The target is a nuclear transport factor 2 family protein from Actinomycetes: MCEGSGTVSVLDELVRMETEGWQALTTPSGADYYDEHLTANAMMAFPFGVMGREEAVESLRAGDPWASFEISEPQVVELTDDSAILVYRASAQREGAPAYTAVMTSVFVREDGRWLLAFHQQSPT

The starting antibody Fv has heavy (HC) and light (LC) chains, each numbered sequentially: VH: EVQLQQSGPELVRPGASMKISCKASGYTFTDYVMNWVKQSHGKNLEWIGLIYNAIGLRSYNQKFKGKATLTVDKSSSTAYMELLSLTSEDSAVYYCARDDVTSTGGGRAAYWGQGTTLTVSS VL: QAVVTQESALTTSPGETVTLTCRSSTGIDSTRDYANWVQEKPDHLFTGLIGGTTKRYPGVPARFSGSLIGDKAALTITGAQTEDEAIYFCALQRGARLVFGGGTKLTVL

Computed backbone of the complex, before any changes:
């Protein structure tokens, strides 16, 4: 993209960030992405409770890689110049299993010019 | 009614591995979390870990990392715990326990299996 | 690592009110820690009673209630019955993690 032709939208930036996270989770070392891209006080919410940053990264390291994923219907709500909510649909498959589908909510904040994930929640469909 | 039926008692030799099953019925298996708990010394309970059945997300008590492996088979609504490199200290009764995510406020270990007795002896 | 402590044994009589307590060596933060209460009867019959510190699971008798009292979680049995004789475990929850106490043997005479 040429600097003089336009700016990348917040939606495009956050979809790129989220896609990089999903791409990382298709590999055995996928938790390393989140170890680098979560805020210090990040949370992930599940039916069993809310995980803080350390617990979330550890749980991702314990999981199996996804075989494939698809992101669709992304929407963004810009809260401030440095914070936004990304909502999208995801479909993901493990090898030999039916697809997992959910509506995903991710809250991003910008720290030192970088987007970091502050909150993530999944609503299975 | 929620029912958790565990596999029967096991007598195994030191160094072996073994897998305990927990077959769930009476609810939608993938909507819930399965916890695993060890009862040793006749009384003490220790949380081993959990697995979120929908996505296979696992969280372990640090003490049991490398000892226990949690899996699920969604098609049979069955949770499994594999215990590795068994010693006499692994002799205990093991339980699966489902959470209650549908209640206001949530909660853990609402519905319990009947337990599986593991005896490790030479 | 947190250590969760309960009374080892308590004795009560039918019709009386008894309170079991549960505390953590690292304290209880009411905004992120939740107490769970589980009953064990012979032979290895475990039943969940309370989750989220105060919420009875479906089918649990109304005489069981959960609360925070000072720096402790509490299970109160109002009008104890002879069938309440059991071992009661507290489990403190933070995130995915669950830490059990040593259990309280309740005797109803």
């Amino acid at each position: 993209m040429c600097e003089g032709s336009g700016t990348v939208s917040v939606l495009d930036e956050l979809v790129r960030m989220e896609t990089e996270g999903w791409q990382a989770l298709t590999t055995p070392s996928g938790a390393d992405y989140y170890d680098e891209h979560l805020t210090a006080n990040a949370m992930m919410a599940f039916p069993f409770g809310v995980m803080g940053r350390e617990e979330a990264v550890e749980s991702l390291r314990a999981g199996d890689p996804w075989a494939s994923f698809e992101i669709s219907e992304p929407q963004v709500v810009e809260l401030t110049d440095d914070s936004a909510i990304l909502v999208y649909r995801a479909s993901a498959q493990r090898e030999g299993a039916p697809a997992y589908t959910a509506v995903m909510t991710s809250v991003f904040v910008r720290e030192d010019g970088r987007w970091l994930l502050a909150f993530h929640q999944q609503s299975p469909t | 009614e929620v029912q958790l039926q565990q596999s029967g008692p096991e007598l195994v030799r030191p160094g072996a591995s073994m897998k305990i099953s927990c077959k769930a019925s009476g609810y939608t298996f993938t909507d819930y979390v399965m916890n695993w708990v060890k009862q040793s010394h006749g009384k003490n309970l220790e949380w081993i870990g959990l697995i979120y059945n929908a996505i296979g997300l696992r969280s372990y008590n640090q003490k049991f990392k490398g000892k226990a492996t949690l899996t699920v088979d969604k098609s049979s609504s069955t949770a499994y715990m594999e215990l590795l490199s068994l010693t006499s200290e692994d002799s205990a009764v093991y339980y699966c326990a489902r959470d209650d995510v549908t209640s206001t406020g949530g909660g853990r270990a609402a519905y319990w299996g009947q337990g599986t007795t593991l005896t490790v002896s030479s | 690592q947190a250590v969760v402590t309960q009374e080892s044994a308590l004795t009560t009589s039918p019709g009386e009110t008894v309170t079991l307590t549960c505390r953590s060596s690292t304290g209880i933060d009411s905004t992120r820690d939740y107490a769970n209460w589980v009953q064990e009867k012979p032979d290895h019959l475990f039943t969940g009673l309370i989750g989220g510190t105060t919420k009875r699971y479906p089918g649990v008798p109304a005489r069981f209630s959960g609360s925070l009292i000072g720096d402790k979680a509490a299970l109160t049995i109002t009008g104890a019955q002879t069938e309440d004789e059991a071992i009661y475990f507290c489990a403190l929850q933070r995130g995915a993690r669950l830490v059990f106490g040593g259990g309280t043997k309740l005797t109803v005479l």

All structures and binding effects here are computed predictions, not laboratory measurements.

Would we expect LC Arg97Lys to raise or lower binding relative to the starting design? Neither; predicted binding stays about the same. In CDR-L3, both residues hydrogen-bond through their backbone to target Glu55. Lysine also rests against Glu55 and forms a salt bridge with target Glu58, but these additions bring no clear benefit. The starting design remains the current lead.

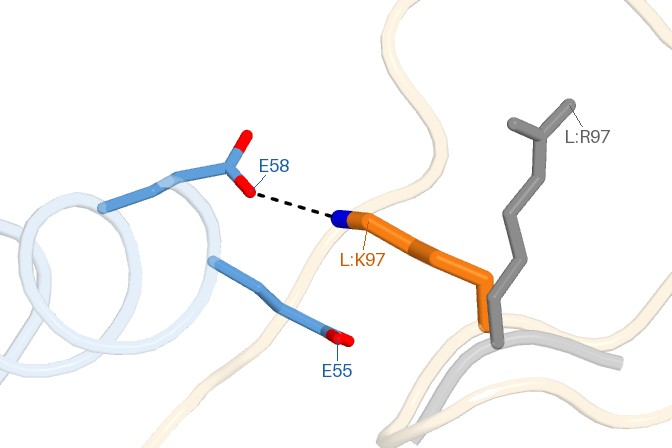
LC Arg97Lys beside target Glu55 and Glu58, with the old side chain gray, the new one orange and target residues blue. Throughout, dashed lines are the polar contacts of just the one model drawn; a bond that most other predictions lack is treated as absent in the text.

Suppose the current lead acquires HC Val33Thr + HC Leu50Lys + LC Gly95Leu: which way does binding move? Downward, the prediction says. HC Val33 and Leu50 both lie against target Phe48, whereas threonine only grazes it and lysine makes no lasting contact. LC Leu95 meets target Glu54, Glu55 and Glu58, the binder shifts, and HC Ile55 loses target Trp66 and Arg94. Polar groups may suit the phenyl ring poorly, but we cannot blame any single replacement.

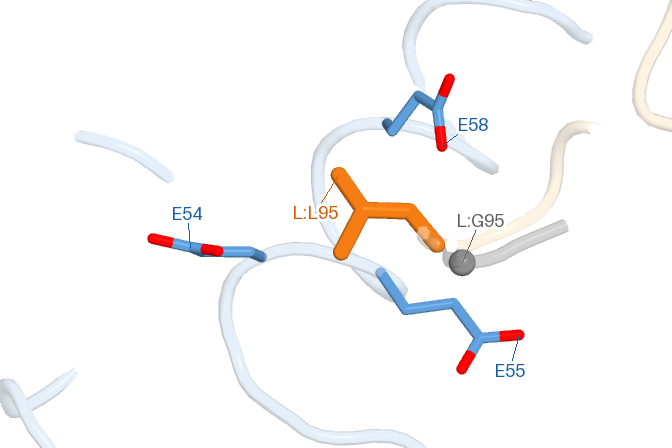
LC Gly95Leu with target Glu54, Glu55 and Glu58, the old binder overlaid on the new pose.

Does the HC Val33Gly mutant bind more tightly than the current lead? No, its predicted binding is far weaker. Valine in CDR-H1 presses on target Phe48, and glycine has no side chain to do so. The mutant cannot be placed reliably on the target, which suggests that this small hydrophobic contact matters greatly.

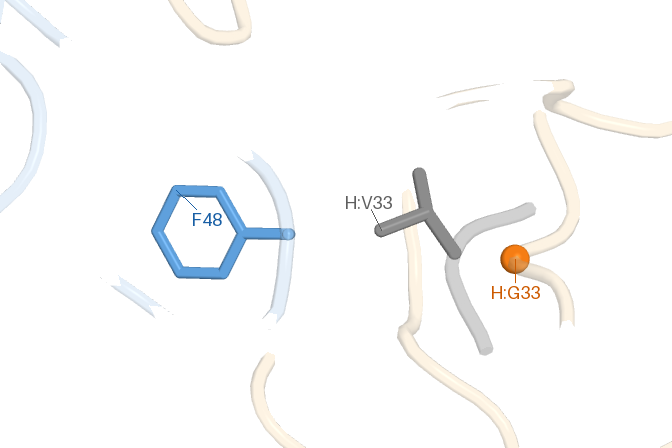
HC Val33Gly with target Phe48.

Does HC Val101Phe disrupt association with the target? No, it is predicted to promote it. Valine in CDR-H3 reaches only target Pro47, while phenylalanine touches both Pro47 and Phe48. The larger ring probably covers more of this hydrophobic loop. This mutant becomes the current lead.

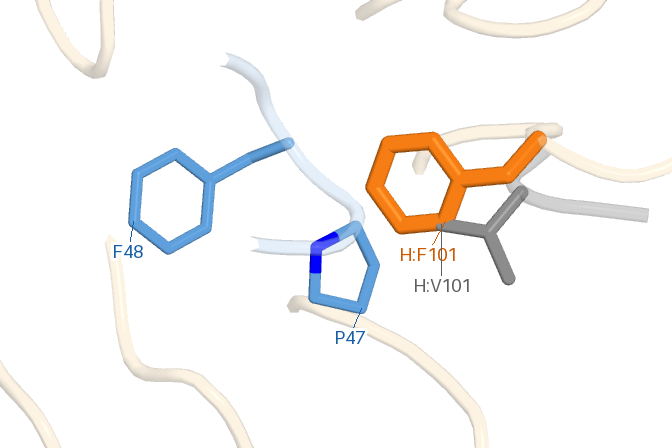
HC Val101Phe with target Pro47 and Phe48.

Is binding lower or higher after HC Tyr52Gly + HC Phe101Pro + HC Arg108Leu? Much lower, by prediction. In the current lead, HC Tyr52 sits against target Phe46 and Pro47, HC Phe101 covers Pro47 and Phe48, and HC Arg108 brushes Phe48. No dependable complex emerges for the mutant. Losing two aromatic rings from one patch is a plausible cause, though the three replacements cannot be separated.

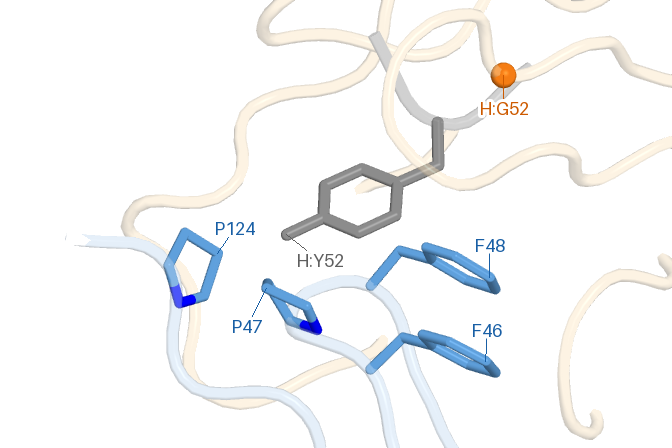
HC Tyr52Gly with target Phe46, Pro47, Phe48 and Pro124.

Should LC Tyr57Phe raise or lower binding? Neither; computed binding is essentially unchanged. Neither ring makes a lasting contact with the target from this CDR-L2 position, so the hydroxyl apparently contributes little. The current lead keeps its tyrosine.

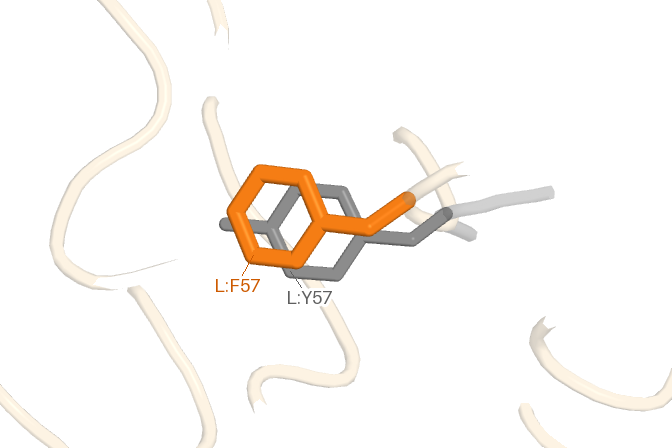
LC Tyr57Phe, with no target residue near enough to draw.

If the current lead takes on LC Gly95Met, where does binding go? It is predicted to fall. Glycine in CDR-L3 only skims target Phe48, Gly49, Val50 and Glu55. Methionine settles against target Val50, Met51 and Gly52, and HC Leu57 and LC Ala96 also gain Met51. But HC Leu50 loses target Phe48, HC Tyr52 loses Phe46, and LC Gln93 loses its hydrogen bond to the Phe48 backbone. The added bulk seems to displace contacts worth more than those it creates.

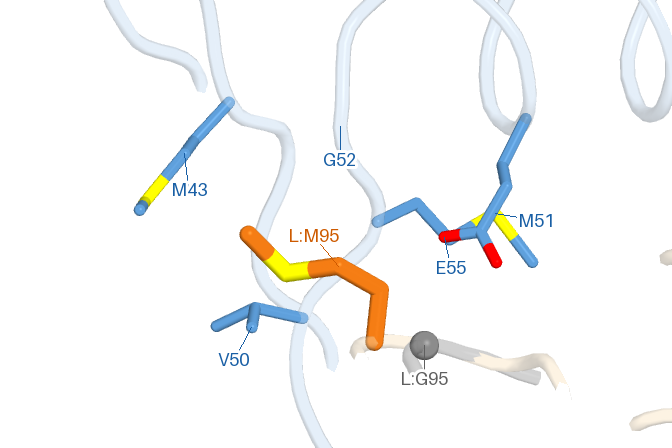
LC Gly95Met with target Val50, Met51, Gly52 and their neighbors.

Does the HC Leu57Phe + HC Phe101Lys + LC Gly95Lys mutant hold the target more tightly than the current lead? No, modelled binding is far weaker. HC Leu57 had lain against target Phe46, Phe48 and Ser59, and HC Phe101 against Pro47 and Phe48, with LC Gly95 close by. The mutant's placement is too uncertain to read new contacts. Crowding or charge near this nonpolar patch could be responsible.

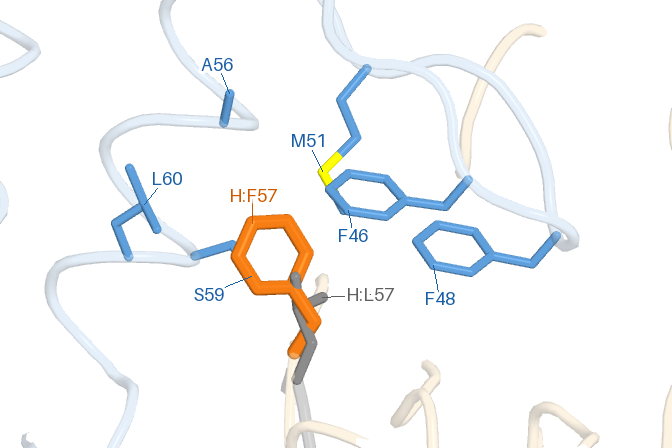
HC Leu57Phe with target Phe46, Phe48, Met51, Ser59 and their neighbors.

Is association disrupted by HC Tyr52Arg + HC Arg58Glu + LC Gly95Asp? Yes, severely, according to the prediction, which finds no convincing bound arrangement. The HC Tyr52 ring that met target Phe46 and Pro47 is gone, and HC Arg58, which paired with target Asp64, has its charge reversed. LC Asp95 also puts an acid where glycine skimmed target Glu55. Repulsion and lost packing may both contribute.

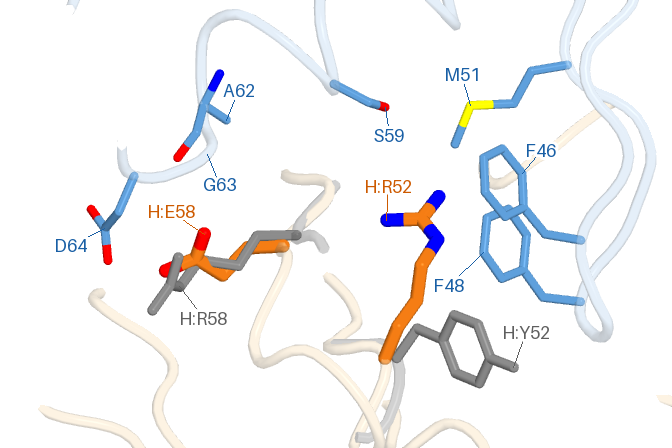
HC Tyr52Arg + HC Arg58Glu overlaid on the earlier pose, with target residues including Phe46, Phe48 and Asp64.

After LC Gln93Lys, is binding lower or higher? Lower, as computed. Both glutamine and lysine hydrogen-bond from CDR-L3 to the backbone of target Phe48, so the local contacts do not explain the drop. Elsewhere, HC Tyr52 loses touch with target Phe46, perhaps reflecting a subtly poorer fit.

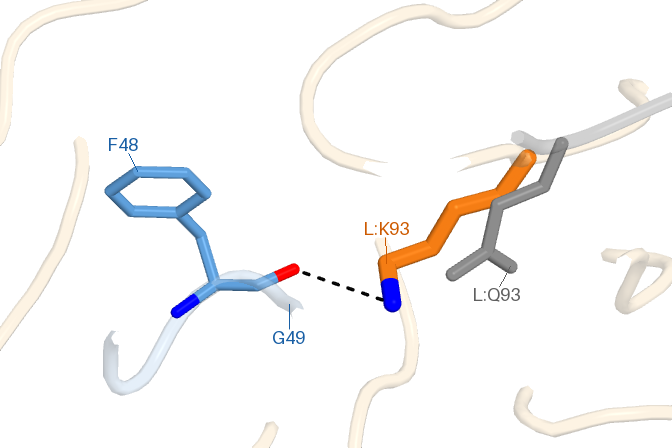
LC Gln93Lys with target Phe48 and Gly49.

Would HC Arg58Asn be expected to raise or lower binding? The prediction is a steep fall. Arginine in CDR-H2 forms a salt bridge with Asp64 in a target loop. Asparagine is shorter and neutral, and with it the binder has no reliable position on the target. Since this replacement comes alone, we can infer that the charge pair is probably an anchor.

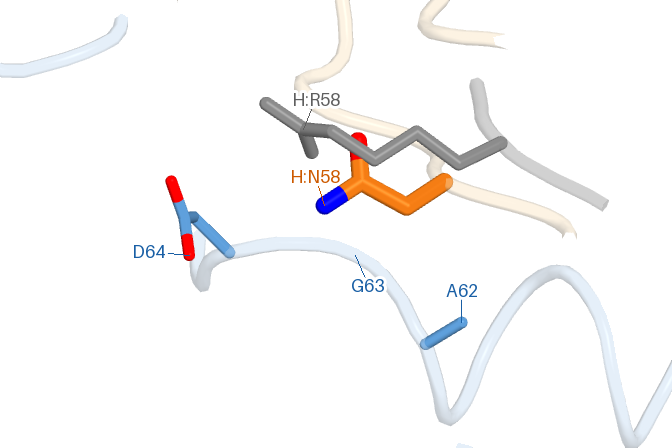
HC Arg58Asn with target Ala62, Gly63 and Asp64.

Imagine the current lead with HC Ala54Pro: in which direction does binding move? Upward, by prediction. Alanine in CDR-H2 scarcely reaches target Tyr100, whereas proline rests against it. Proline's ring suits an aromatic partner and may also stiffen the binder's loop. The replacement joins HC Phe101 in the current lead.

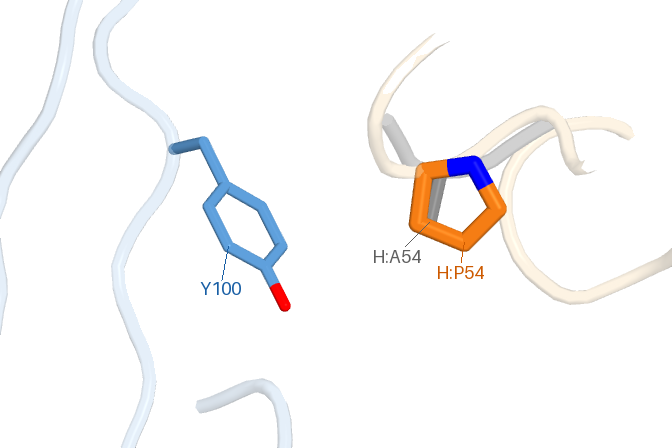
HC Ala54Pro with target Tyr100.

Does the HC Phe29Asp + HC Asp99Gln + LC Arg97Lys mutant bind more tightly than the current lead? Yes, its predicted binding is tighter, and all three replacements carry forward. Neither HC position makes a lasting target contact before or after. LC Lys97 trades a backbone hydrogen bond to target Glu55 for a salt bridge with Glu58. Meanwhile, HC Ile55 gains target Phe46, and HC Arg58 hydrogen-bonds to the backbone of target Ala62. Because LC Arg97Lys alone made little difference earlier, the HC replacements may help indirectly, but the credit belongs to the set.

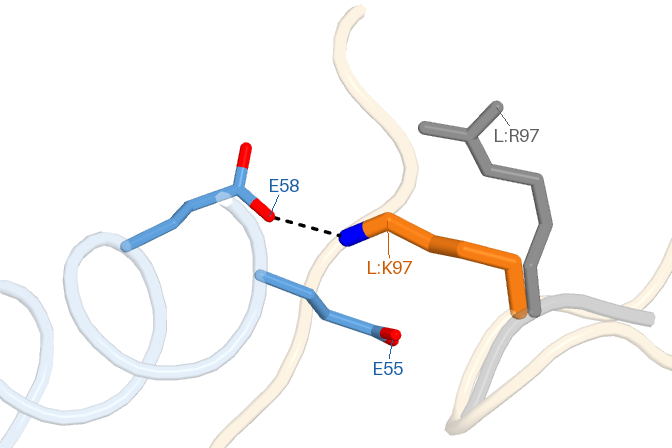
LC Arg97Lys with target Glu55 and Glu58.

Does HC Phe101Val disrupt association in this background? Yes, predicted association weakens. Valine keeps target Pro47 but gives up Phe48, and a new hydrogen bond from HC Gln99 to the Pro47 backbone apparently cannot compensate. Phenylalanine stays, having now outperformed valine in two backgrounds.

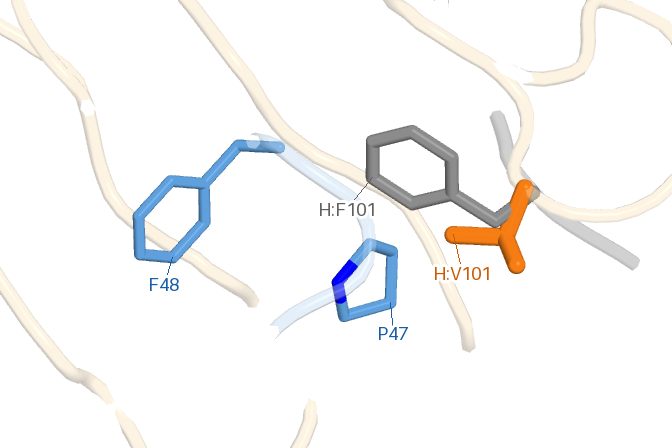
HC Phe101Val with target Pro47 and Phe48.

The best design overall carries HC Phe29Asp + HC Ala54Pro + HC Asp99Gln + HC Val101Phe + LC Arg97Lys, and is predicted to bind far better than the start.

Its sequence is: VH: EVQLQQSGPELVRPGASMKISCKASGYTDTDYVMNWVKQSHGKNLEWIGLIYNPIGLRSYNQKFKGKATLTVDKSSSTAYMELLSLTSEDSAVYYCARQDFTSTGGGRAAYWGQGTTLTVSS VL: QAVVTQESALTTSPGETVTLTCRSSTGIDSTRDYANWVQEKPDHLFTGLIGGTTKRYPGVPARFSGSLIGDKAALTITGAQTEDEAIYFCALQRGAKLVFGGGTKLTVL

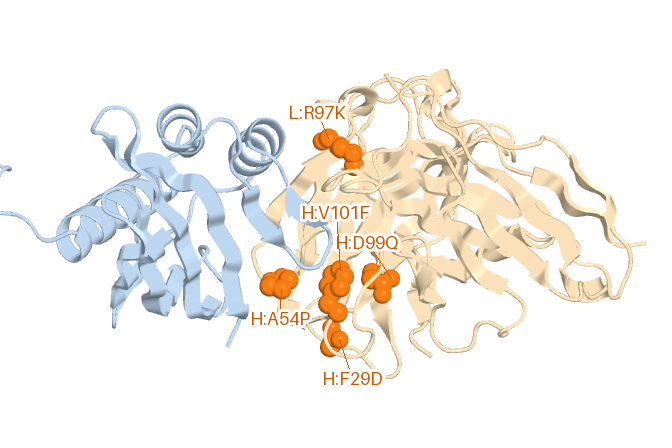
The final complex, with the target pale blue, the binder pale orange and side chains that differ from the start as orange spheres.

So what does this target want from a binder? The predictions favor a hydrophobic enclosure around target Phe46, Pro47 and Phe48, built from aliphatic HC Val33, Leu50, Ile55 and Leu57 and aromatic HC Tyr52 and Phe101. Nearby, they favor HC Pro54 against target Tyr100 and neutral LC Gln93 bonded to the target Phe48 backbone. Positive side chains meet the target's acids: HC Arg58 pairs with Asp64 and appears especially important, while HC Lys65 and LC Lys97 pair with Glu58. HC Asp29 and Gln99 are supported only together with LC Lys97.

The predictions argue against shrinking the hydrophobic side chains or making them polar or charged, against removing the positive charge at HC position 58, and against adding bulk at LC Gly95, where every mutant tried fares worse, although only methionine is tested alone.